The target is a DUF86 domain-containing protein from Caldicellulosiruptor: MSGREVIIDKISKIMFRIKRIERFKYITFEDFKDNSNIQDVVAYNLLLIAQNLISLCNRIIAEKQFEVPENFEDIPEILANKKVISDASSVFIKKMIDLRNTIVYGYAQLDLNVAYDILKNDLNKLENVLKEIVDYLKI

The starting design is a 66-residue minibinder: MRFTREELEELFAELERRGMDEAYELLRRYLARSGPPESKKIFRAARLAAETADAESFRLYVKRFD

Predicted starting complex, target first:
């Protein structure tokens, strides 16, 4: 399987997860706060989005033989410095890394405000990251 | 970032737990022949591959070390 095909597959997995939650985009915070099933669906899909996004970006760095990141936070910075993504997209990916780390390593309590904010305001930013990557790789 | 003996042992265990046998053998082989600066990069690349569940990324990172 070519590196191009693997990258397309990772992008497709992220898009699938976006579609799973975007139907809740217009939910009020009050309804979101009161519905643990929706909270769980959103949190689970945001975690998988973050993990696939980190994996996608790390794979691009490895394929292009850029500098090996020291930590996850370096990943978006390397890509922005190499003009794969915009600075705004780098900031957004760092936000997704923070979300993933909260859930995976030290999650005692996912902040519903953070999850809700991403759901309401940041899905277009996620799609824009993917568009920038597609444009850079000419796929 | 600097790694310790304990961190290295934990990484090997994680690669084994994930069934990343090729990455496990690549890590062992490249660390055995590499000096300290390269060993740090090799450790980081293997850790990233484990954490992202992408063993091929490790192979790609170490490819230039022959």
């Amino acid at each position: 399987m070519s590196g191009r095909e693997v990258i397309i597959d990772k992008i497709s997995k992220i898009m699938f997860r976006i579609k799973r939650i975007e139907r809740f985009k217009y939910i009020t915070f009050e309804d979101f706060k009161d519905n643990s099933n929706i909270q769980d669906v959103v949190a689970y899909n945001l975690l998988l989005i973050a993990q696939n996004l980190i994996s996608l970006c790390n794979r691009i760095i490895a394929e292009k033989q850029f500098e090996v990141p020291e930590n996850f936070e370096d990943i978006p910075e390397i890509l922005a410095n190499k003009k794969v993504i915009s600075d705004a997209s780098s900031v957004f990916i760092k936000k997704m890394i923070d979300l993933r780390n909260t859930i995976v390593y030290g999650y005692a309590q996912l902040d519903l405000n953070v999850a809700y904010d991403i759901l309401k305001n940041d899905l277009n930013k996620l799609e824009n990251v993917l568009k920038e990557i597609v444009d850079y790789l000419k796929i | 970032m600097r790694f310790t003996r304990e961190e290295l042992e934990e990484l090997f265990a994680e690669l084994e737990r994930r069934g990343m046998d090729e990455a496990y053998e690549l890590l062992r082989r490249y660390l055995a022949r590499s000096g300290p600066p390269e060993s740090k990069k090799i450790f980081r690349a293997a850790r990233l591959a484990a954490e992202t569940a992408d063993a091929e990324s490790f192979r790609l990172y170490v490819k230039r070390f022959d």

The site combines a target helix carrying N58, R59, I61, A62 and E63, a loop from Q65 to N71, and F72 in the next helix. It offers a nonpolar patch, including target V68, P69 and F72, alongside charged and polar groups. The binder meets it with helices 3 and 4. All structures and binding outcomes here come from a model that predicts structure, and none is measured.

Each trial mutates the best design so far, called the parent. Residues belong to the binder unless marked as the target's.

## Trial 1: Along helix 3

The mutations are K to R at position 41, A to I at 45, L to F at 48 and E to F at 51. K41 and A45 graze target V68, L48 rests on target P69 and F72, and E51 also meets target F72. Computed binding goes down sharply. Yet R41 gains a salt bridge to target E70, and I45 and F48 pack more broadly. F51 leaves target F72 and R44 stops packing on target E70, so the added bulk may reseat the helix unfavorably.

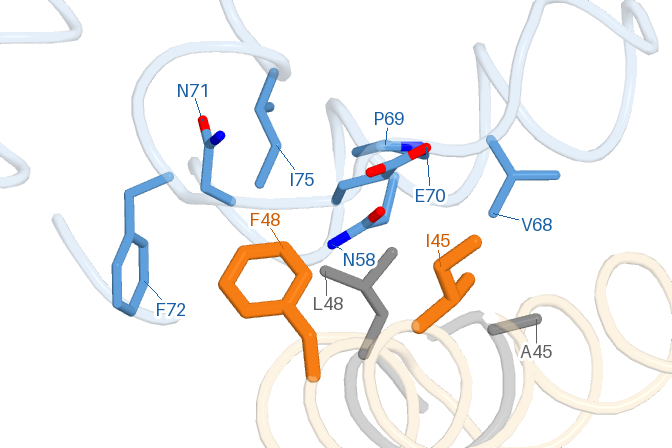
L to F at 48 and A to I at 45 near target V68, P69 and F72, with old side chains gray, new ones orange and target residues blue. The close-ups each come from a single predicted structure, whose polar contacts are dashed; some don't hold up in repeat predictions, and the text doesn't count them.

## Trial 2: Both contact helices

This trial changes R to Y at position 44, A to N at 45, E to D at 56 and Y to W at 61. The first three touch target E70, V68 and R59, respectively. Y61 hydrogen-bonds to target N58 and lies against target I61, A62, V68 and P69. Predicted affinity falls steeply, and the model cannot place the binder reliably. Tryptophan may not fit the tyrosine's niche, though its effect is not isolated.

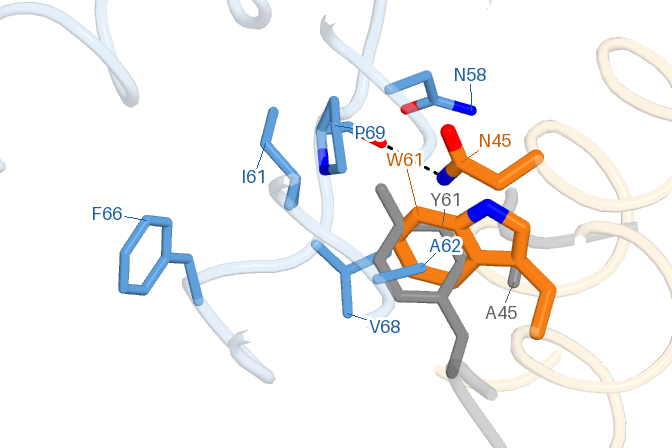
Y to W at 61 and A to N at 45, with target N58, I61 and V68.

## Trial 3: Position 54

D to A at position 54 replaces a loop residue that forms a salt bridge with target R59. The mutation is predicted to be strongly deleterious. No dependable pose emerges; the aspartate probably matters for its charge pairing, and perhaps for shaping the loop.

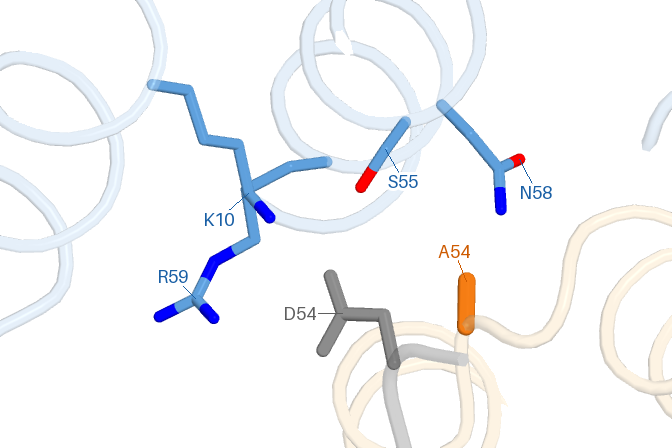
D to A at 54, with target S55, N58 and R59.

## Trial 4: Position 48

L to D at position 48 changes the side chain lying on target P69 and F72. The variant greatly underperforms in silico, and its placement is uncertain. Burying a carboxylate against these nonpolar rings would likely strip away its water without supplying a partner.

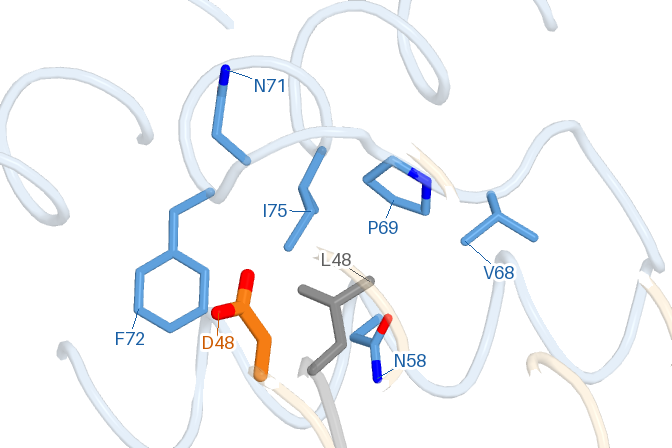
L to D at 48, overlaid on the parent's pose near target P69 and F72.

## Trial 5: Position 57

S to R at position 57 replaces a serine hydrogen-bonded to target N58. Computed binding goes far down, with no trustworthy pose. Arginine is probably too large for a position so close to the target helix.

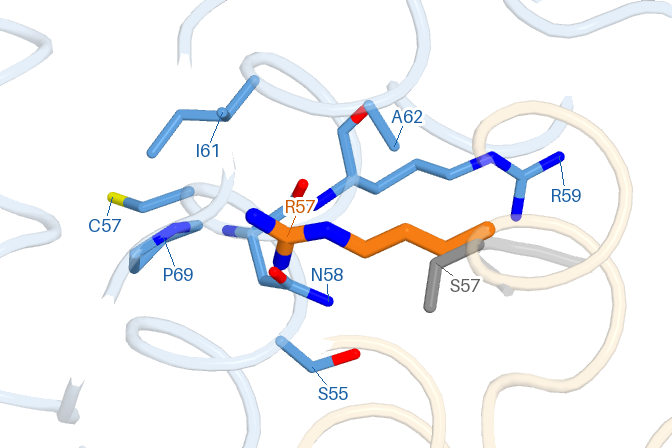
S to R at 57, overlaid on the parent's pose near target N58, R59 and A62.

## Trial 6: Position 44 and helix 4

The mutations are R to P at position 44, E to L at 56, L to Y at 60 and R to K at 64. R44 pairs with target E70, E56 meets target R59, L60 covers target R59, A62 and E63, and R64 brushes target Q65 and F66. The set is predicted to diminish binding severely. The pose is unresolved; proline may disrupt helix 3, though the other mutations could contribute.

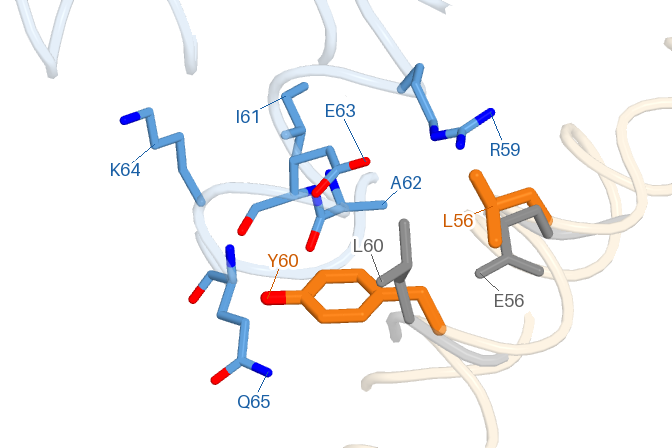
L to Y at 60 and E to L at 56, overlaid on the parent's pose near target R59 and E63.

## Trial 7: Position 51 and helix 4

Here E to F at position 51 joins E to Y at 56, L to T at 60 and K to Q at 63. E51 touches target F72, E56 and L60 lie on the target helix, and K63 skims target Q65. Predicted affinity falls. Both new rings gain contacts, including a hydrogen bond from Y56 to target E63, while T60 keeps only target A62. Lost packing at 60 may outweigh those gains.

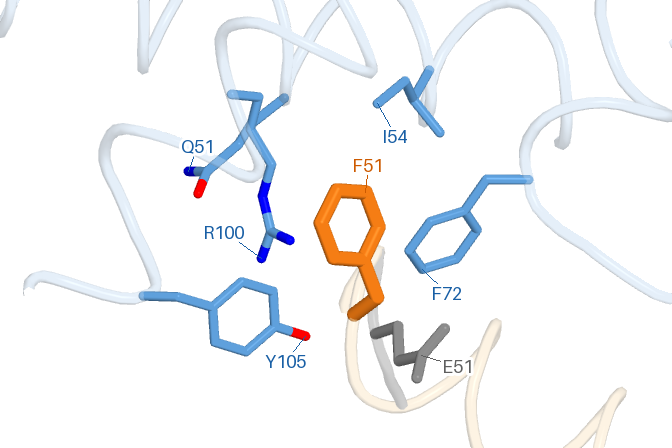
E to F at 51, with target Q51, I54, F72 and R100.

## Trial 8: Position 57 again

S to A at position 57 removes the hydroxyl from the serine that bonds to target N58. Computed binding goes up, and this variant becomes the parent. A57 only grazes target N58, R59 and A62, so new contacts do not explain the gain. Alanine favors helices and is easier to bury than serine, which may be worth more than the hydrogen bond.

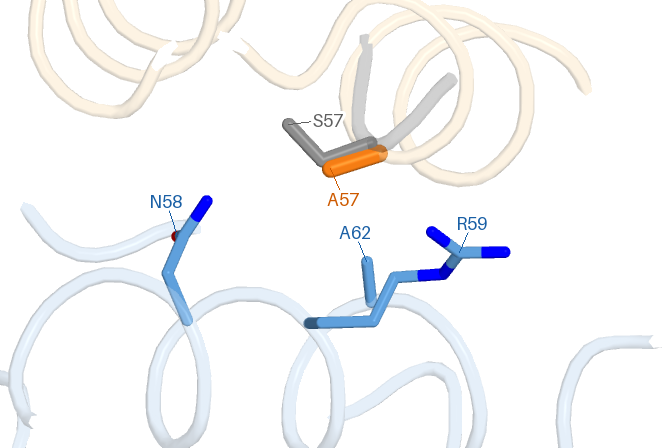
S to A at 57, with target N58, R59 and A62.

## Trial 9: Position 60

L to Y at position 60 replaces a leucine now resting on target A62 and E63. Predicted affinity falls sharply. Y60 keeps those contacts, reaches target R59 and adds a backbone hydrogen bond to target Q65. However, E56 leaves target R59, and R47 loses a hydrogen bond to the backbone of target E70. The larger ring may shift the whole binder.

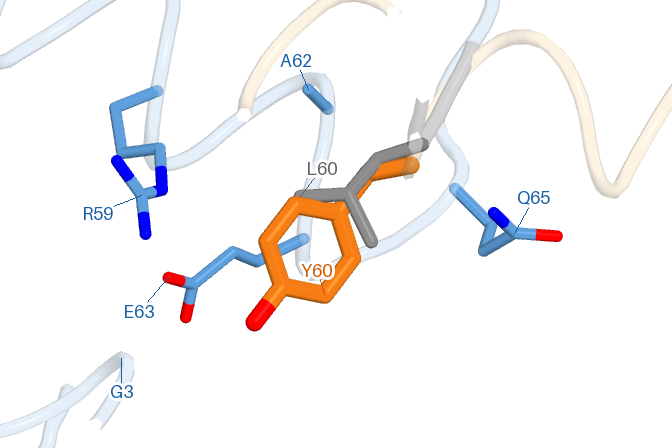
L to Y at 60, with target R59, A62, E63 and Q65.

## Trial 10: Position 41 and helix 4

This trial combines K to R at position 41, L to Y at 60, Y to R at 61 and R to E at 64. K41 skims target V68, L60 meets target A62 and E63, Y61 bonds to target N58, and R64 bonds to the backbone of target F66. The variant underperforms badly in silico. R61 loses target N58 and P69, and E64 loses the backbone bond. Both losses may matter, but Y60 was already costly alone.

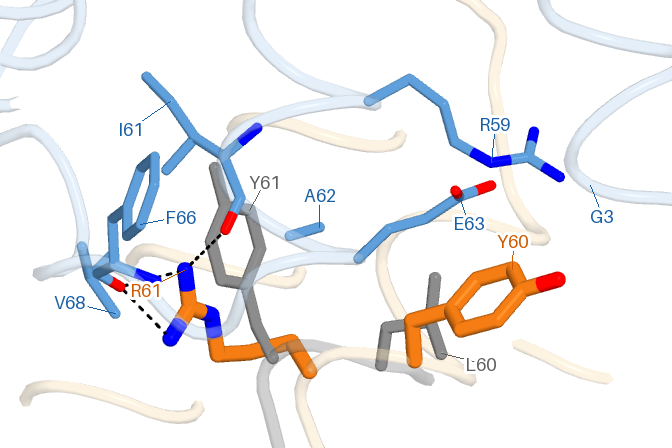
Y to R at 61 and L to Y at 60, with target I61, A62 and F66.

## Trial 11: Positions 40, 44, 62 and 64

The mutations are K to D at position 40, R to N at 44, V to A at 62 and R to Q at 64. K40 and V62 have no persistent target contact, R44 lies against target E70, and R64 bonds to the backbone of target F66. The set is predicted to boost binding, and all four pass into the new parent.

N44 and Q64 preserve the old contacts, while R2 gains a salt bridge to target E70 and F65 settles on target V68. Less positive charge on helix 3 may let R2 approach, but no single mutation can be credited.

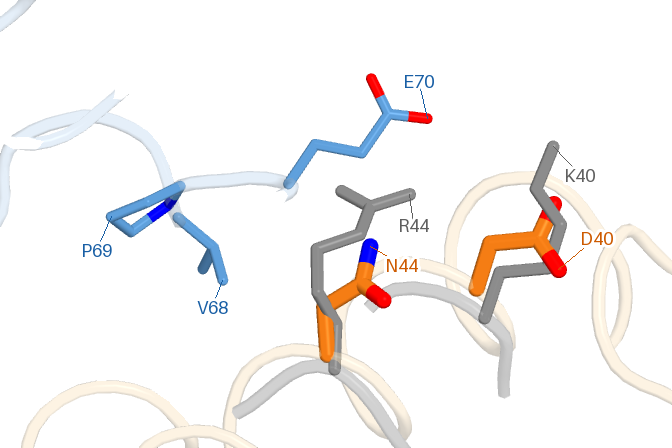
R to N at 44 and K to D at 40, with target V68, P69 and E70.

## Trial 12: Positions 2, 51, 61 and 64

R to K at position 2 comes with E to I at 51, Y to T at 61 and Q to I at 64. The old residues' partners include target E70, F72, N58 and F66, respectively. Computed binding goes down steeply. K2 and I51 keep their partners, but T61 reaches only target V68 and I64 loses the backbone bond, pointing to helix 4 as the likely cause.

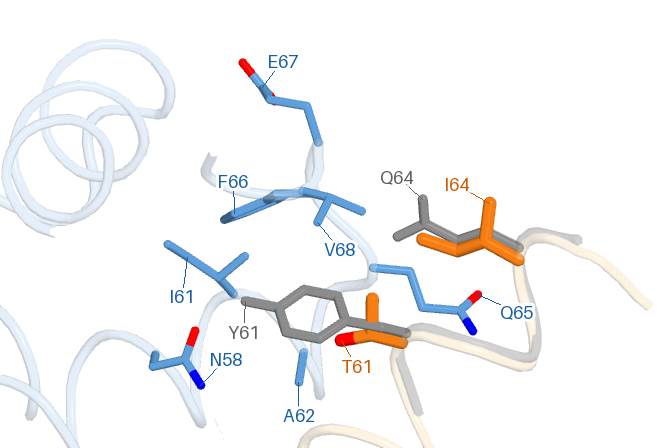
Y to T at 61 and Q to I at 64, with target N58, F66 and V68.

## Trial 13: Positions 51, 56, 57 and 61

This trial changes E to I at position 51, E to D at 56, A to L at 57 and Y to F at 61. E51 meets target F72, E56 meets target R59, and A57 grazes target N58, to which Y61 bonds. The combination is predicted to be highly deleterious. D56 pairs with target R59 and F61 retains the nonpolar packing, but the hydrogen bonds to target N58 vanish. The missing hydroxyl, crowding by L57, or both could be responsible.

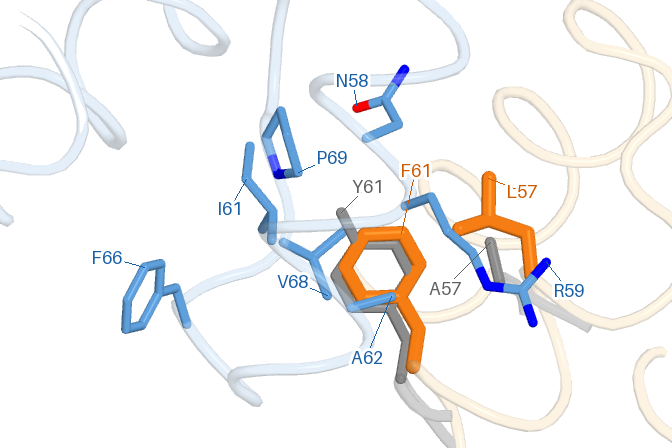
Y to F at 61 and A to L at 57, with target N58, R59 and P69.

## Trial 14: Position 48 again

L to F at position 48 enlarges the side chain on target P69 and F72. It is predicted to be neutral, and the parent keeps its leucine. F48 additionally reaches target E70, N71 and I75, suggesting that leucine already supplies the useful nonpolar packing.

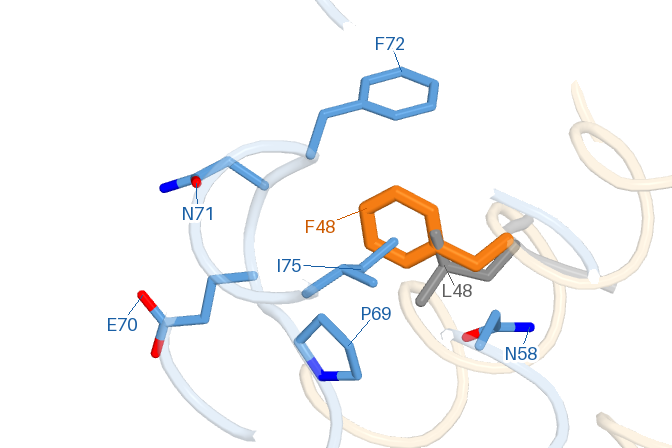
L to F at 48, with target P69, F72 and I75.

## Trial 15: Positions 2, 51, 54 and 61

The mutations are R to H at position 2, E to D at 51, D to E at 54 and Y to L at 61. R2 and D54 pair with target E70 and R59, E51 meets target F72, and Y61 bonds to target N58. Predicted affinity falls a long way, with no reliable pose to inspect. Losing the tyrosine and altering the salt bridges are both plausible causes.

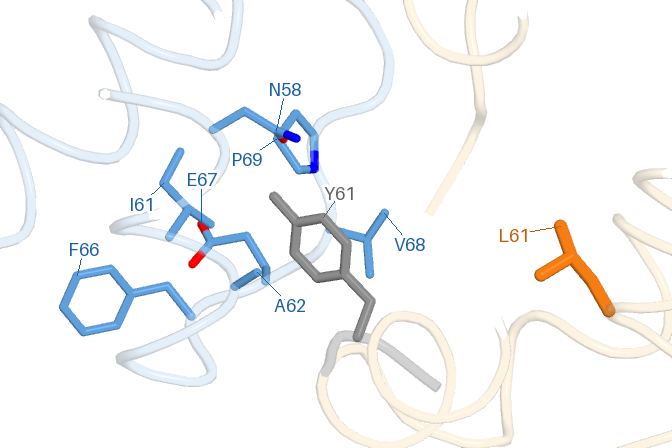
Y to L at 61, overlaid on the parent's pose near target N58, I61 and V68.

## Trial 16: Position 22

E to G at position 22 changes a helix 2 residue with no lasting target contact. The variant underperforms by a wide margin in silico. G22 makes no steady contact either, but R2 loses its salt bridge to target E70. Glycine may loosen the helix and disturb the interface indirectly.

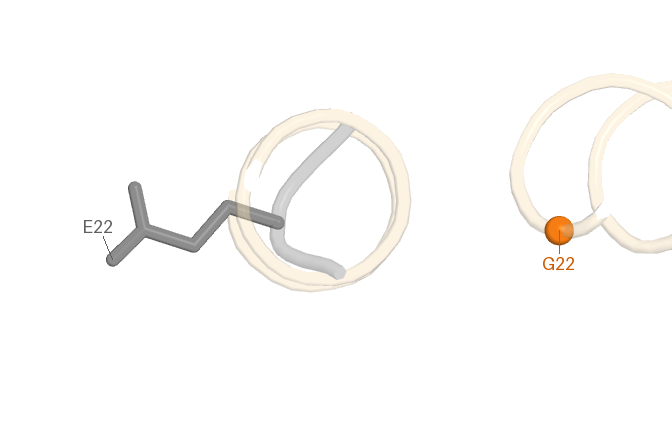
E to G at 22, with the parent overlaid on the new pose and no target residue near enough to draw.

## Trial 17: Positions 45, 47, 54 and 65

A to L at position 45 joins R to E at 47, D to L at 54 and F to L at 65. A45 and F65 touch target V68, R47 bonds to the backbone of target E70, and D54 pairs with target R59. Computed binding goes down drastically, and the pose is uncertain. Removing D54 was costly alone, and E47 may also repel target E70.

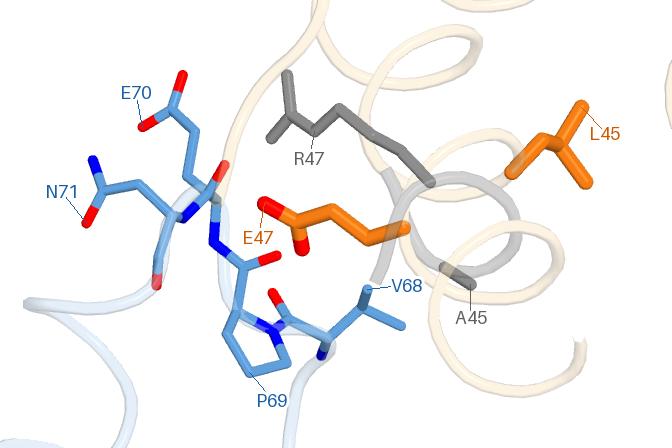
R to E at 47 and A to L at 45, overlaid on the parent's pose near target V68 and E70.

## Trial 18: Along helix 4

This trial changes Y to L at position 61, K to S at 63, Q to V at 64 and F to L at 65. Their partners include target N58, Q65, F66 and V68, respectively. The set is predicted to diminish binding greatly. S63 gains a hydrogen bond to target Q65, but L61 loses target N58 and P69, V64 loses target F66, and L65 loses target V68. The smaller side chains probably cannot span the site.

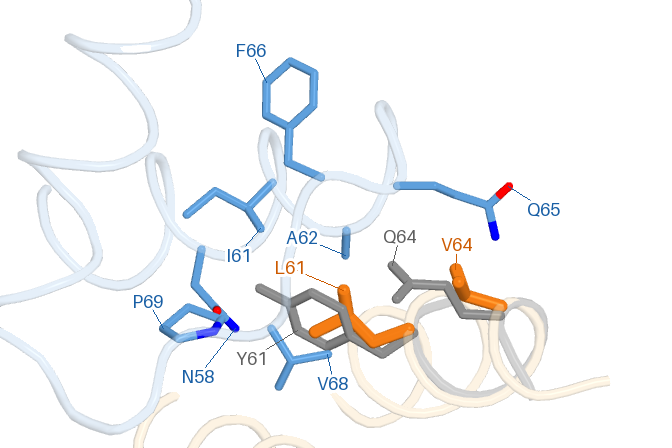
Y to L at 61 and Q to V at 64, with target N58, Q65 and F66.

## Trial 19: Position 2 and helix 4

The mutations are R to E at position 2, L to F at 60, Y to E at 61 and Q to Y at 64. R2 pairs with target E70, L60 and Y61 lie on the target helix, and Q64 bonds to target F66. Predicted affinity falls heavily, and the binder cannot be placed with confidence. E2 may repel target E70, while E61 would bring charge to a largely nonpolar niche.

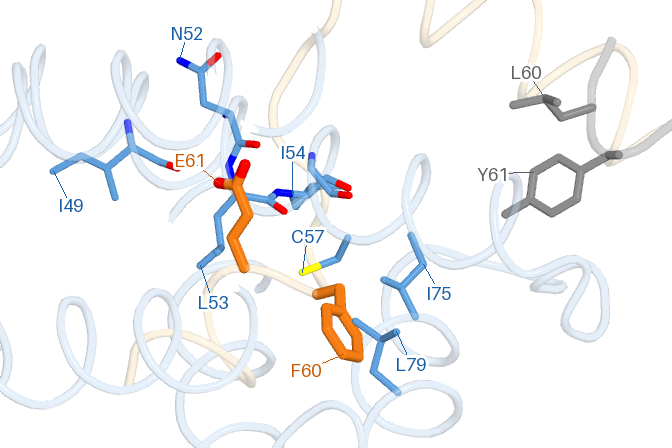
Y to E at 61 and L to F at 60, overlaid on the parent's pose, with target L53, I54 and C57.

## What the target wants

The best design carries S to A at position 57 and the four mutations of trial 11, and it far outperforms the start in silico: MRFTREELEELFAELERRGMDEAYELLRRYLARSGPPESDKIFNAARLAAETADAEAFRLYAKQFD

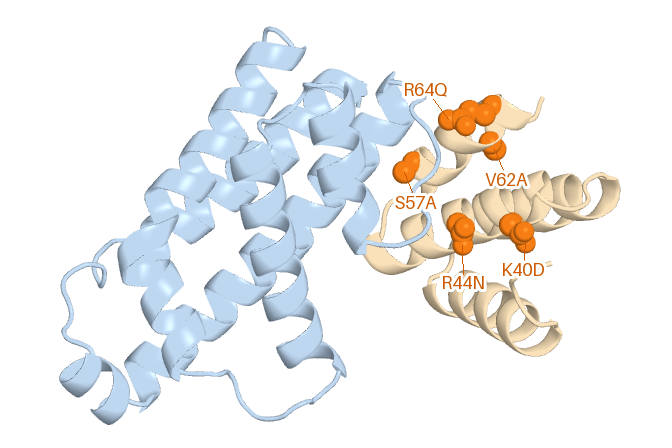
The final complex, with the target pale blue, the binder pale orange and side chains that differ from the start as orange spheres.

The predictions favor a nonpolar leucine or phenylalanine at 48 against target P69 and F72, aspartate at 54 opposite target R59, a small alanine at 57, and leucine at 60 on the target helix. They also appear to favor tyrosine at 61, which combines ring packing with hydrogen bonds to target N58. Every variant replacing it does much worse, though always with other mutations present.

Along the target loop, the favored design has R2 and R47 engaging target E70, Q64 bonding to the backbone of target F66, and F65 covering target V68, although none of these is tested alone. The predictions argue against an acid at 48, bulk at 57, an aromatic ring at 60, loss of the aspartate at 54, and glycine at 22, away from the interface. They favor side chains that fit the existing pose, and larger ones bring no predicted gain here simply by touching more of the target.